# Designing an antibody Fv against ThiS

The target is the bacterial sulfur carrier protein ThiS: MTIQVNGESRGLGEGQTVASLLRELDIRADRVAVELNLEIVDRKEFETRGLRDGDRVEILSFIGGGAR

The starting Fv, numbered sequentially along each chain: VH: EVQLVESGPALVKPTQTLTLTCSFSGFSLSTPGLIVSWIRQPPGKALEWLALILTVRKPDYITYSSSLKTRLTISKDTSKSQVVLTMTNMDPVDTATYYCARLILSTNPDDEPNDLWGRGTLVTVSS VL: QPVLTQPPSASGTPGQRVTISCSGSSSSIDGLIVSWYQQVPGTAPKLLIYGDDKRLSGVPDRFSGSKSATSASLAISGLQSEDEADYYCAAWDLRPDILWVFGGGTKLTVL

Folding the sequences together gives this model.
């Protein structure tokens, strides 16, 4: 599947979640907020919220981020 | 020029509801990643965070200080470029300078924060 | 909601190095995102340090921040009379909700 991450296209395998995307990007989940299709994702849902083809993900860093 | 200006009553009576408005100029409440917070400071005492609203198109994300959450409501009016805080059941211990502040979150972790505070407004709760 | 503890006061003479600590009373500070604010009496707080240890552009390089698993520190080297102010650690806690917290503040006196 193909999604948008911070305005750039990215290919992903099937069954990816918000949490698995963050791990693939080497981003600490406790340092960012995630907006999926204009909605802030509840952090309790990071491991269960599935990504779909055409999703728009914005990974928002808190104050220049500590996570990458 | 970018500014935040707090407004509201200078004096309230015990048990009344306080309504504070944070008015914005020079930027839009539709800015992606915008956080608006309210913080208070009793005279000579520490800063205390009250509430925030992270503005997204659907729905807005809102959190409150755990000790005060039953007394607080934060909302926005995008058409007026305003964020509003209400605080119920005011008491003399709530006498403080009330600040609004903004932060714009970035998708680039190398960006510097865009942290901006209003000048504050003093609210006195009569004894 | 985490609680941040600072010493209520600190002092130094011009040219000295001073550190101000910030510790969590009920949880590890390691999972928090720490910042430091300067407040001159009668003014709004001003950001100095963000993201635990990053200095904001325009802040003198004699200001520095650090964080360990249990505490954060603000250090001011080459202390100057204009550094006399109140200093606050603040933290973003993103678990489970986005919360912001301030320490009790430290009054720095330059002798």
């Amino acid at each position: 599947m193909t999604i948008q991450v911070n305005g750039e296209s990215r290919g992903l395998g099937e069954g990816q979640t918000v949490a698995s995307l963050l791990r693939e990007l080497d981003i600490r989940a406790d340092r960012v907020a995630v907006e999926l299709n204009l909605e802030i994702v509840d952090r309790k849902e990071f491991e269960t919220r599935g990504l779909r083809d055409g999703d728009r993900v914005e990974i928002l860093s808190f104050i220049g981020g500590g996570a990458r | 020029e970018v500014q935040l200006v707090e407004s509201g009553p200078a004096l309230v009576k015990p048990t009344q509801t306080l309504t504070l408005t944070c008015s914005f100029s020079g930027f839009s409440l539709s800015t992606p990643g915008l956080i608006v917070s309210w913080i208070r400071q009793p005279p000579g005492k520490a800063l205390e965070w009250l509430a925030l609203i992270l503005t997204v198109r659907k729905p807005d994300y809102i959190t409150y200080s755990s000790s005060l959450k039953t007394r607080l409501t934060i909302s926005k009016d995008t058409s007026k470029s305003q964020v509003v805080l209400t605080m119920t059941n005011m008491d003399p211990v709530d006498t403080a300078t009330y600040y609004c502040a903004r932060l714009i979150l970035s998708t680039n972790p190398d960006d510097e924060p865009n942290d901006l505070w209003g000048r504050g407004t003093l609210v006195t709760v009569s004894s | 909601q985490p609680v941040l503890t600072q010493p209520p006061s600190a002092s130094g003479t011009p040219g000295q190095r001073v550190t101000i600590s910030c510790s969590g009373s009920s949880s590890s500070i390691d999972g928090l995102i720490v910042s430091w604010y300067q407040q001159v009496p009668g003014t709004a707080p001003k950001l100095l340090i963000y993201g635990d240890d990053k200095r904001l552009s325009g802040v003198p390089d004699r200001f520095s921040g650090s964080k360990s698993a249990t505490s954060a520190s603000l250090a001011i080297s080459g202390l100057q009379s204009e550094d006399e102010a109140d200093y606050y650690c603040a933290a973003w806690d993103l678990r489970p909700d986005i919360l912001w917290v301030f320490g009790g503040g430290t009054k720095l006196t330059v002798l």

Every structure and binding outcome here is a computer prediction, not a measurement.

## Design 1: VH P59S, VH L103I and VL P96E

Together, VH P59S, VH L103I and VL P96E are likely a large improvement in predicted binding. In CDR-L3, VL Pro96 only grazes the target's Arg43 and Lys44, whereas Glu96 hydrogen-bonds to Lys44 through its backbone. In CDR-H2, VH Pro59 brushes the target's Glu39, and Ser59 also brushes Leu38 and Ile40. VH position 103 has no lasting contact either way.

Nearby, VH Val56 and Lys58 settle against that same target loop. VL Asp30 gains a backbone hydrogen bond to the target's Arg31, while VL Asp52 loses its salt bridge to it. Removing the rigid prolines may let the loops fit better, though no replacement is tested alone. All three carry forward.

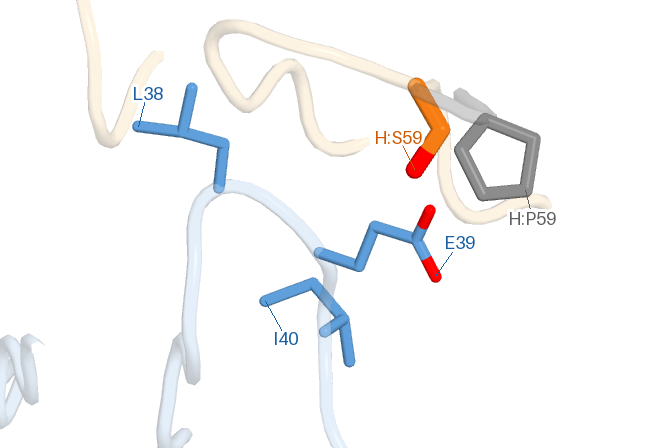
VH P59S beside the target's Leu38, Glu39 and Ile40, with the old side chain gray, the new one orange and the target's residues blue. Dashes in these pictures mark polar contacts in a single prediction; the description keeps to bonds found in a majority of the models.

## Design 2: VH P109Y and VL L94F

Computed for VH P109Y with VL L94F: weaker binding than the best design so far. In CDR-H3, Tyr109 trades proline's contact with the target's Arg68 for packing on Ser61 and a hydrogen bond to the Ile59 backbone. In CDR-L3, Phe94 keeps leucine's contacts with the target's Asp30, Arg31, Val32, Arg43 and Phe62.

Despite some new contacts elsewhere, VH Leu54 leaves the target's Ile40 and VL Ile98 leaves Phe62. The larger rings may disturb this hydrophobic packing, and neither is kept.

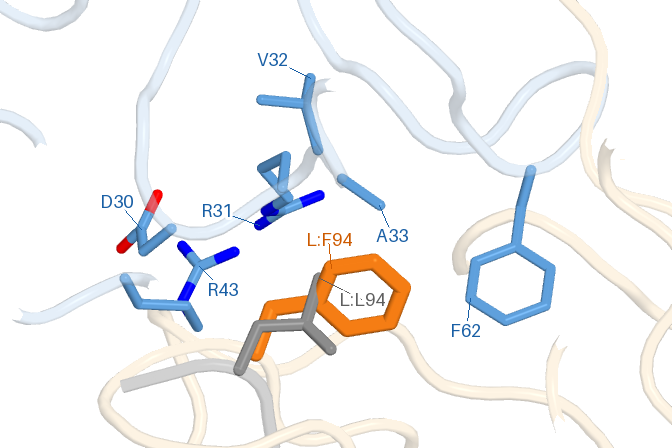
VL L94F among the target's Asp30, Arg31, Val32, Arg43 and Phe62.

## Design 3: VL G51I and VL D97N

Should VL G51I and VL D97N be made, recognition of the target is predicted to deteriorate sharply. In CDR-L2, Ile51 rests on the target's Ile63, which glycine hardly reaches. In CDR-L3, Asn97 loses aspartate's light touch on the target's Arg43. The Fv shifts, and VH Val56 comes off the target's Glu39. A branched side chain may not fit in glycine's place, though the lost negative charge could also matter. Both are dropped.

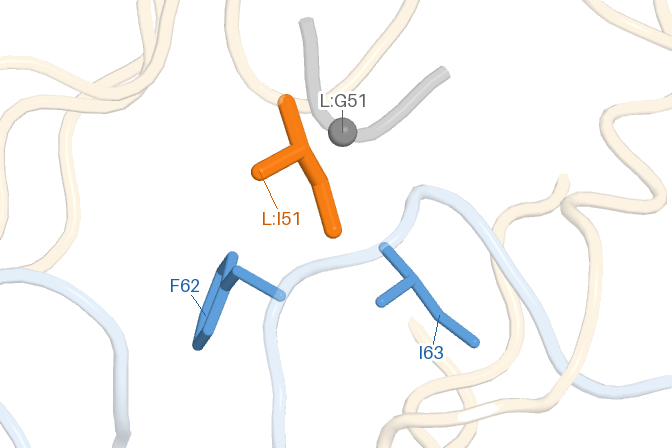
VL G51I next to the target's Phe62 and Ile63.

## Design 4: VH Y61W, VH L105F and VL L94P

VH Y61W, VH L105F and VL L94P on the target: probable severe impairment of modelled binding. In CDR-H2, Trp61 keeps tyrosine's contact with the target's Ile40 and adds a hydrogen bond to Glu35. But in CDR-H3, Phe105 holds only the target's Phe62, where leucine also covers Leu60.

VL Pro94 likewise retains only Phe62, losing leucine's other packing and its backbone hydrogen bond to the target's Arg43. Proline has no backbone NH to donate, which may contribute. VH Ile35, Leu54 and Val56 lose contacts too, and Design 1 stays in place.

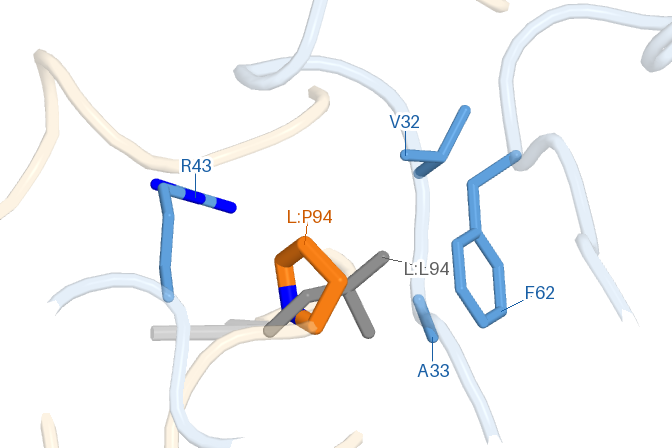
VL L94P near the target's Val32, Ala33, Arg43 and Phe62, with the old binder laid onto the new pose.

## Design 5: VH L105I, VL L32Y and VL K54Y

The combination of VH L105I, VL L32Y and VL K54Y is likely a setback for predicted binding. VH Ile105 covers the target's Leu60 and Phe62 as leucine does, and Tyr32 in CDR-L1 preserves the backbone hydrogen bond to the target's Arg31. In CDR-L2, Tyr54 lies against the target's Arg68, where lysine skims Ile63. VL Asp30 even gains a salt bridge to the target's Arg28. These contacts do not explain the decline, and none of the replacements is kept.

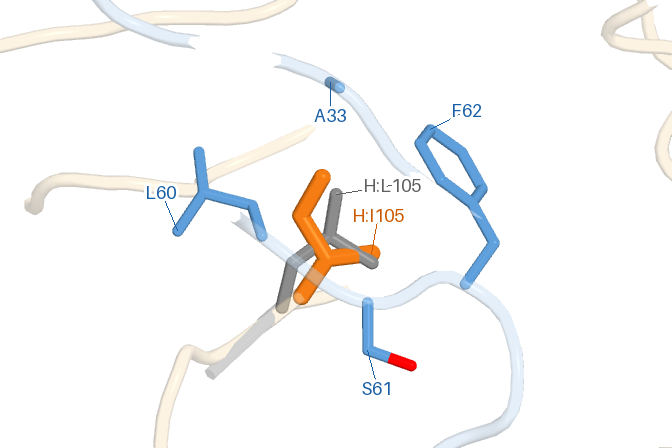
VH L105I by the target's Leu60, Ser61 and Phe62.

## Design 6: VH K58R, VH P109L and VL L94M

Computed for VH K58R, VH P109L and VL L94M: much weaker binding. VH Arg58 still leans on the target's Leu38 but lacks the backbone-to-backbone hydrogen bond that Lys58 makes there. VH Leu109 exchanges proline's contact with the target's Arg68 for backbone bonds to Gly65 and Gly66. VL Met94 reaches the target's Ala33 but lets go of Arg31. The new bonds to a probably flexible tail may not repay these losses, and the set is discarded.

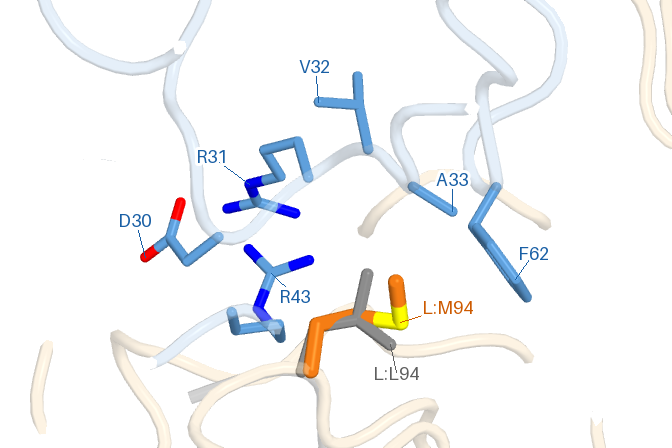
VL L94M among the target's Arg31, Val32, Ala33, Arg43 and Phe62.

## Design 7: VH N108D and VL E96P

Should VH N108D and VL E96P be made, recognition is expected to deteriorate. VH position 108, in CDR-H3, only skims the target's glycine-rich tail with either residue. Restoring VL Pro96 removes the backbone hydrogen bond to the target's Lys44, and VL Asp30 loses its bond to the target's Arg31, undoing two gains of Design 1. VH Arg57 also comes close to the target's like-charged Arg56. The proline is a plausible cause, and Design 1 remains the best design so far.

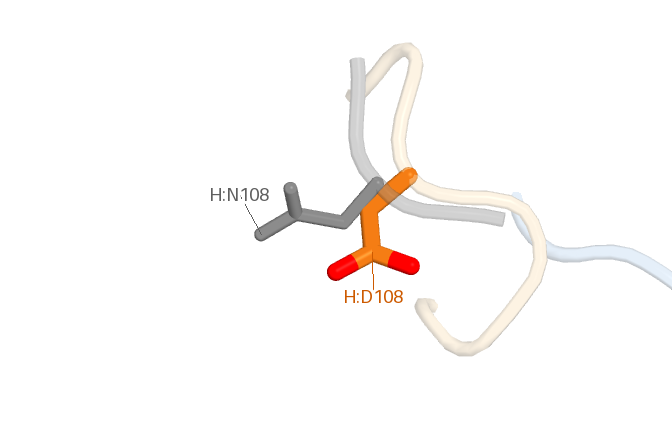
VH N108D, with the old binder laid onto the new pose and no target residue near enough to draw.

## Design 8: VH R57Y, VL D30Q and VL L94M

VH R57Y, VL D30Q and VL L94M on the target: probable impairment of computed binding. VH Tyr57 sits on the target's Leu38 as arginine does. VL Gln30 loses aspartate's backbone hydrogen bond to the target's Arg31 and removes a negative charge beside it. VL Met94 swaps the target's Asp30 for Ala33. As in Design 2, VH Leu54 and VL Ile98 release the target's Ile40 and Phe62, which may outweigh new CDR-H3 contacts. Nothing carries forward.

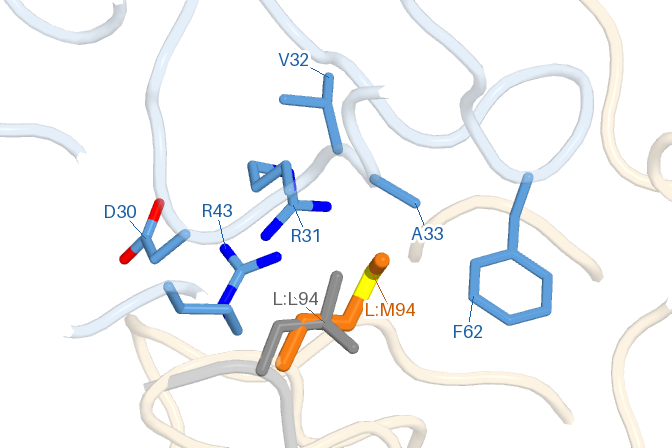
VL L94M with the target's Asp30, Arg31, Val32, Ala33, Arg43 and Phe62.

## Design 9: VH G33A and VL D97E

VH G33A with VL D97E is likely an improvement in predicted binding. In CDR-H1, Gly33 scarcely reaches the target's Leu60, while alanine's methyl group packs against it, plausibly filling a small hydrophobic gap. VL Glu97 keeps the negative charge and brushes the target's Lys44 as well as Arg43. The salt bridge from VL Asp52 to the target's Arg31 returns, and VH Pro113 and VL Lys54 meet the target's Ile63 and Gly64. Both replacements join the best design so far.

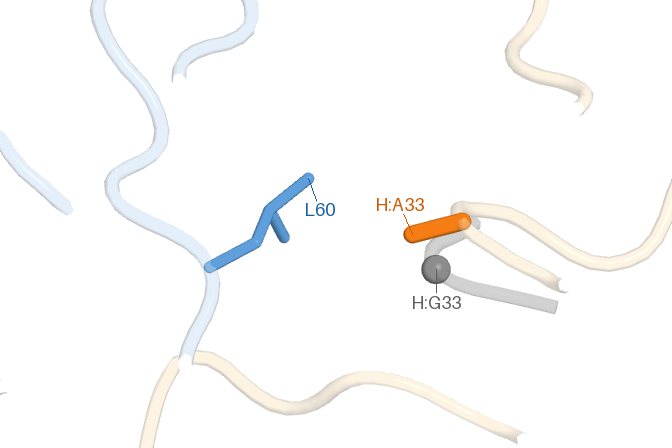
VH G33A beside the target's Leu60.

## Design 10: VH S106R, VH T107L and VL E97W

Computed for VH S106R, VH T107L and VL E97W: far weaker binding. In CDR-H3, Ser106 pairs backbone to backbone with Ser61 on a target strand, a bond that Arg106 loses. VH Leu107 contacts the target's Ile59 instead of threonine's partners, Asn6 and Glu58. VL Trp97 no longer brushes the target's Arg43 and Lys44. The pose moves and CDR-H2 loses contacts with the target's Leu38 and Glu39, suggesting that the added bulk fits poorly. Design 9 stands.

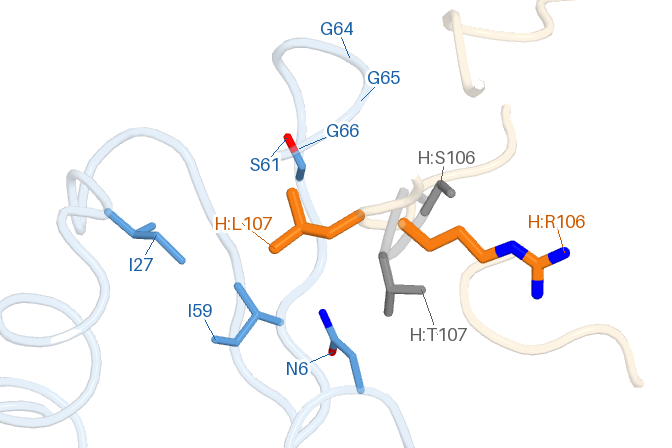
VH S106R and VH T107L near the target's Asn6, Ile59, Ser61 and Gly64 to Gly66.

## Design 11: VL I33L and VL L94V

Should VL I33L and VL L94V be made, recognition is predicted to continue about unaltered. In CDR-L1, Leu33 keeps isoleucine's contacts with the target's Arg31 and Phe62 and adds Gly65. The shorter VL Val94 gives up the target's Val32 but holds the rest, including the backbone bond to Arg43. At the target's Arg31, a backbone bond from VL Gly31 appears as the VL Asp52 salt bridge goes. These aliphatic swaps seem tolerated together but are not adopted.

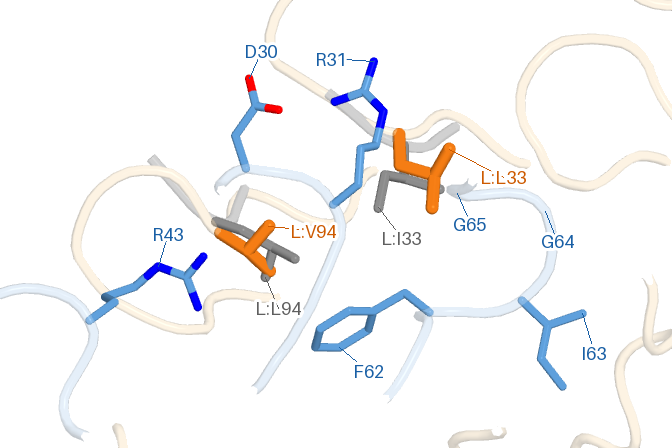
VL I33L and VL L94V around the target's Asp30, Arg31, Arg43, Phe62 and Gly65.

## Design 12: VH I35W and VH I104H

VH I35W and VH I104H on the target: probable major impairment of modelled binding. Trp35 in CDR-H1 contacts the target's Phe62 as isoleucine does, and position 104 in CDR-H3 stays only loosely in touch with Ile63. However, VH Ala33 loses the target's Leu60, and VH Val56 loses Glu35 and Glu39. The large indole may prop the surfaces apart, though histidine could contribute. Both are set aside.

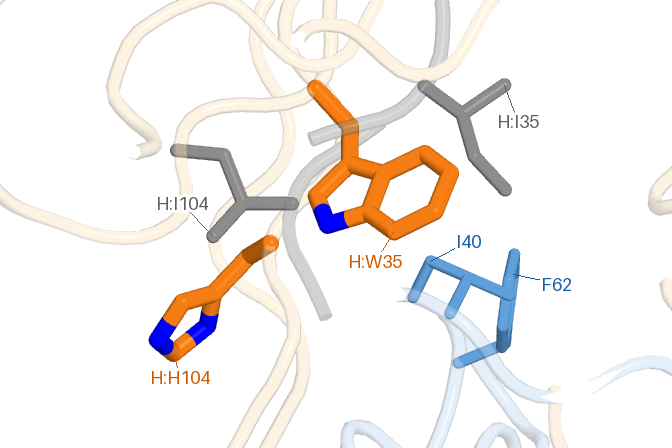
VH I35W and VH I104H with the target's Ile40 and Phe62.

## Design 13: VH R57E and VH D115N

The pairing of VH R57E and VH D115N is likely an improvement in predicted binding. Glu57 rests on the target's Leu38 just as arginine does. The charge reversal may help, since VH Arg57 approaches the target's Arg56 in Designs 7 and 10.

Position 115 in CDR-H3 has no lasting target contact before or after, yet its loop engages differently. VH Ile104 and Ser106 now pack against the target's Gly66, and VH Asp111 pairs with the Gly65 backbone. VH Pro113 and VL Tyr50 leave the target's Ile63, and the VL Asp52 salt bridge goes again. Both replacements carry forward.

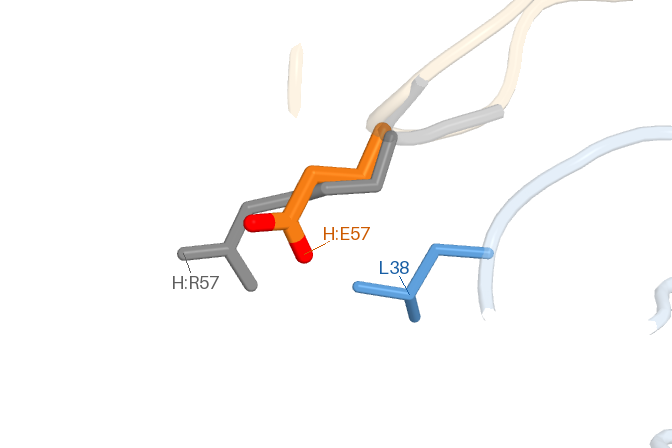
VH R57E against the target's Leu38.

## Design 14: VH N108D and VL L32A

Computed for VH N108D with VL L32A: essentially unaltered binding. VH Asp108 loses only asparagine's faint contact with the target's Gly65. VL Ala32 keeps the hydrogen bond to the target's Arg31, which comes from the backbone and so needs no leucine. VL Leu94 stops packing on the target's Arg43, at little apparent cost. The result adds to the suspicion that proline causes the decline in Design 7. Design 13 stays in place.

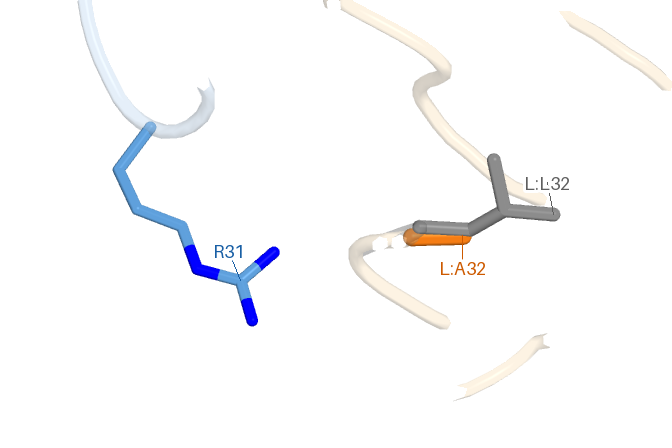
VL L32A beside the target's Arg31.

## Design 15: VH L54S and VH V56I

Should VH L54S and VH V56I be made, recognition is expected to deteriorate markedly. In CDR-H2, both Leu54 and Val56 pack against the target's Ile40. The small, polar Ser54 hardly reaches it, and Ile56 trades the target's Glu39 and Ile40 for Leu38. The Fv shifts, costing VH Glu57 its contact with Leu38 and VH Lys58 its backbone bond there. Uncovering Ile40 probably loosens the whole loop's grip, and the pair is dropped.

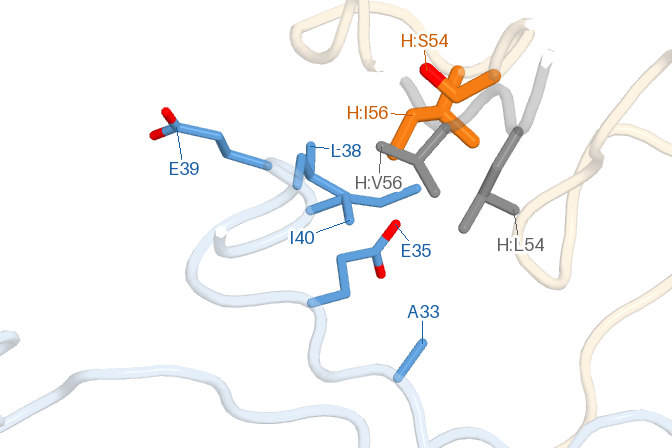
VH L54S and VH V56I along the target's Glu35, Leu38, Glu39 and Ile40.

## Design 16: VH A33G and VH E57R

VH A33G and VH E57R on the target: probable impairment of computed binding. Both restore starting residues. VH Gly33 gives up alanine's packing on the target's Leu60, VH Arg57 keeps the Leu38 contact, and VH Ser106 comes away from the target's Gly66. At least one of VH Ala33 and Glu57 therefore appears to help, and both stay.

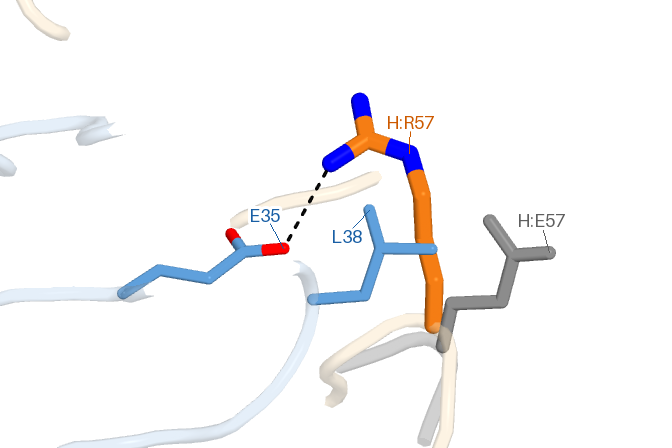
VH E57R near the target's Glu35 and Leu38.

## What ThiS wants from a binder

Design 13 is the best overall, with a confidently modelled interface and much better predicted binding than the start. It carries VH G33A, R57E, P59S, L103I and D115N, plus VL P96E and D97E.

Its sequence: VH: EVQLVESGPALVKPTQTLTLTCSFSGFSLSTPALIVSWIRQPPGKALEWLALILTVEKSDYITYSSSLKTRLTISKDTSKSQVVLTMTNMDPVDTATYYCARIILSTNPDDEPNNLWGRGTLVTVSS VL: QPVLTQPPSASGTPGQRVTISCSGSSSSIDGLIVSWYQQVPGTAPKLLIYGDDKRLSGVPDRFSGSKSATSASLAISGLQSEDEADYYCAAWDLREEILWVFGGGTKLTVL

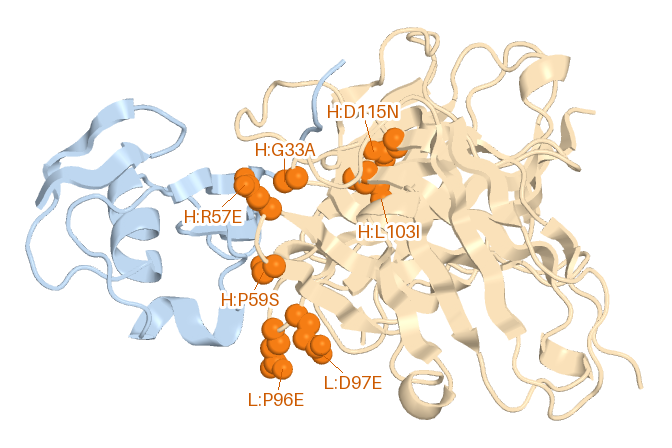
The whole final complex, with the target pale blue, the binder pale orange and side chains that differ from the start as orange spheres.

The predictions favor a close hydrophobic fit around the target's Phe62, supplied by VH Ile35 and Leu105 and VL Ile33, Trp92, Leu94 and Ile98. The neighboring Leu60 suits VH Leu105 and the small methyl of VH Ala33. A second patch, the target's Ile40, is covered by VH Leu54, Val56 and Tyr61.

Backbone hydrogen bonds surround these patches: VH Lys58 to the target's Leu38, VH Ser106 to Ser61, CDR-H3 to the glycine-rich tail, CDR-L1 to Arg31 and VL Leu94 to Arg43. The favored designs also have glutamates at VL 96 and 97, near the target's Arg43 and Lys44, and at VH 57. VL 32 and VH 108 appear more forgiving.

Because the replacements come in groups, the cautions are inferences. The predictions disfavor larger rings beside the target's Phe62, a small polar residue over Ile40, proline at VL 94 or 96, and added bulk at VL 51 or VH 106 and 107. New contacts alone are a poor guide, since the favored designs add theirs while keeping both hydrophobic patches covered.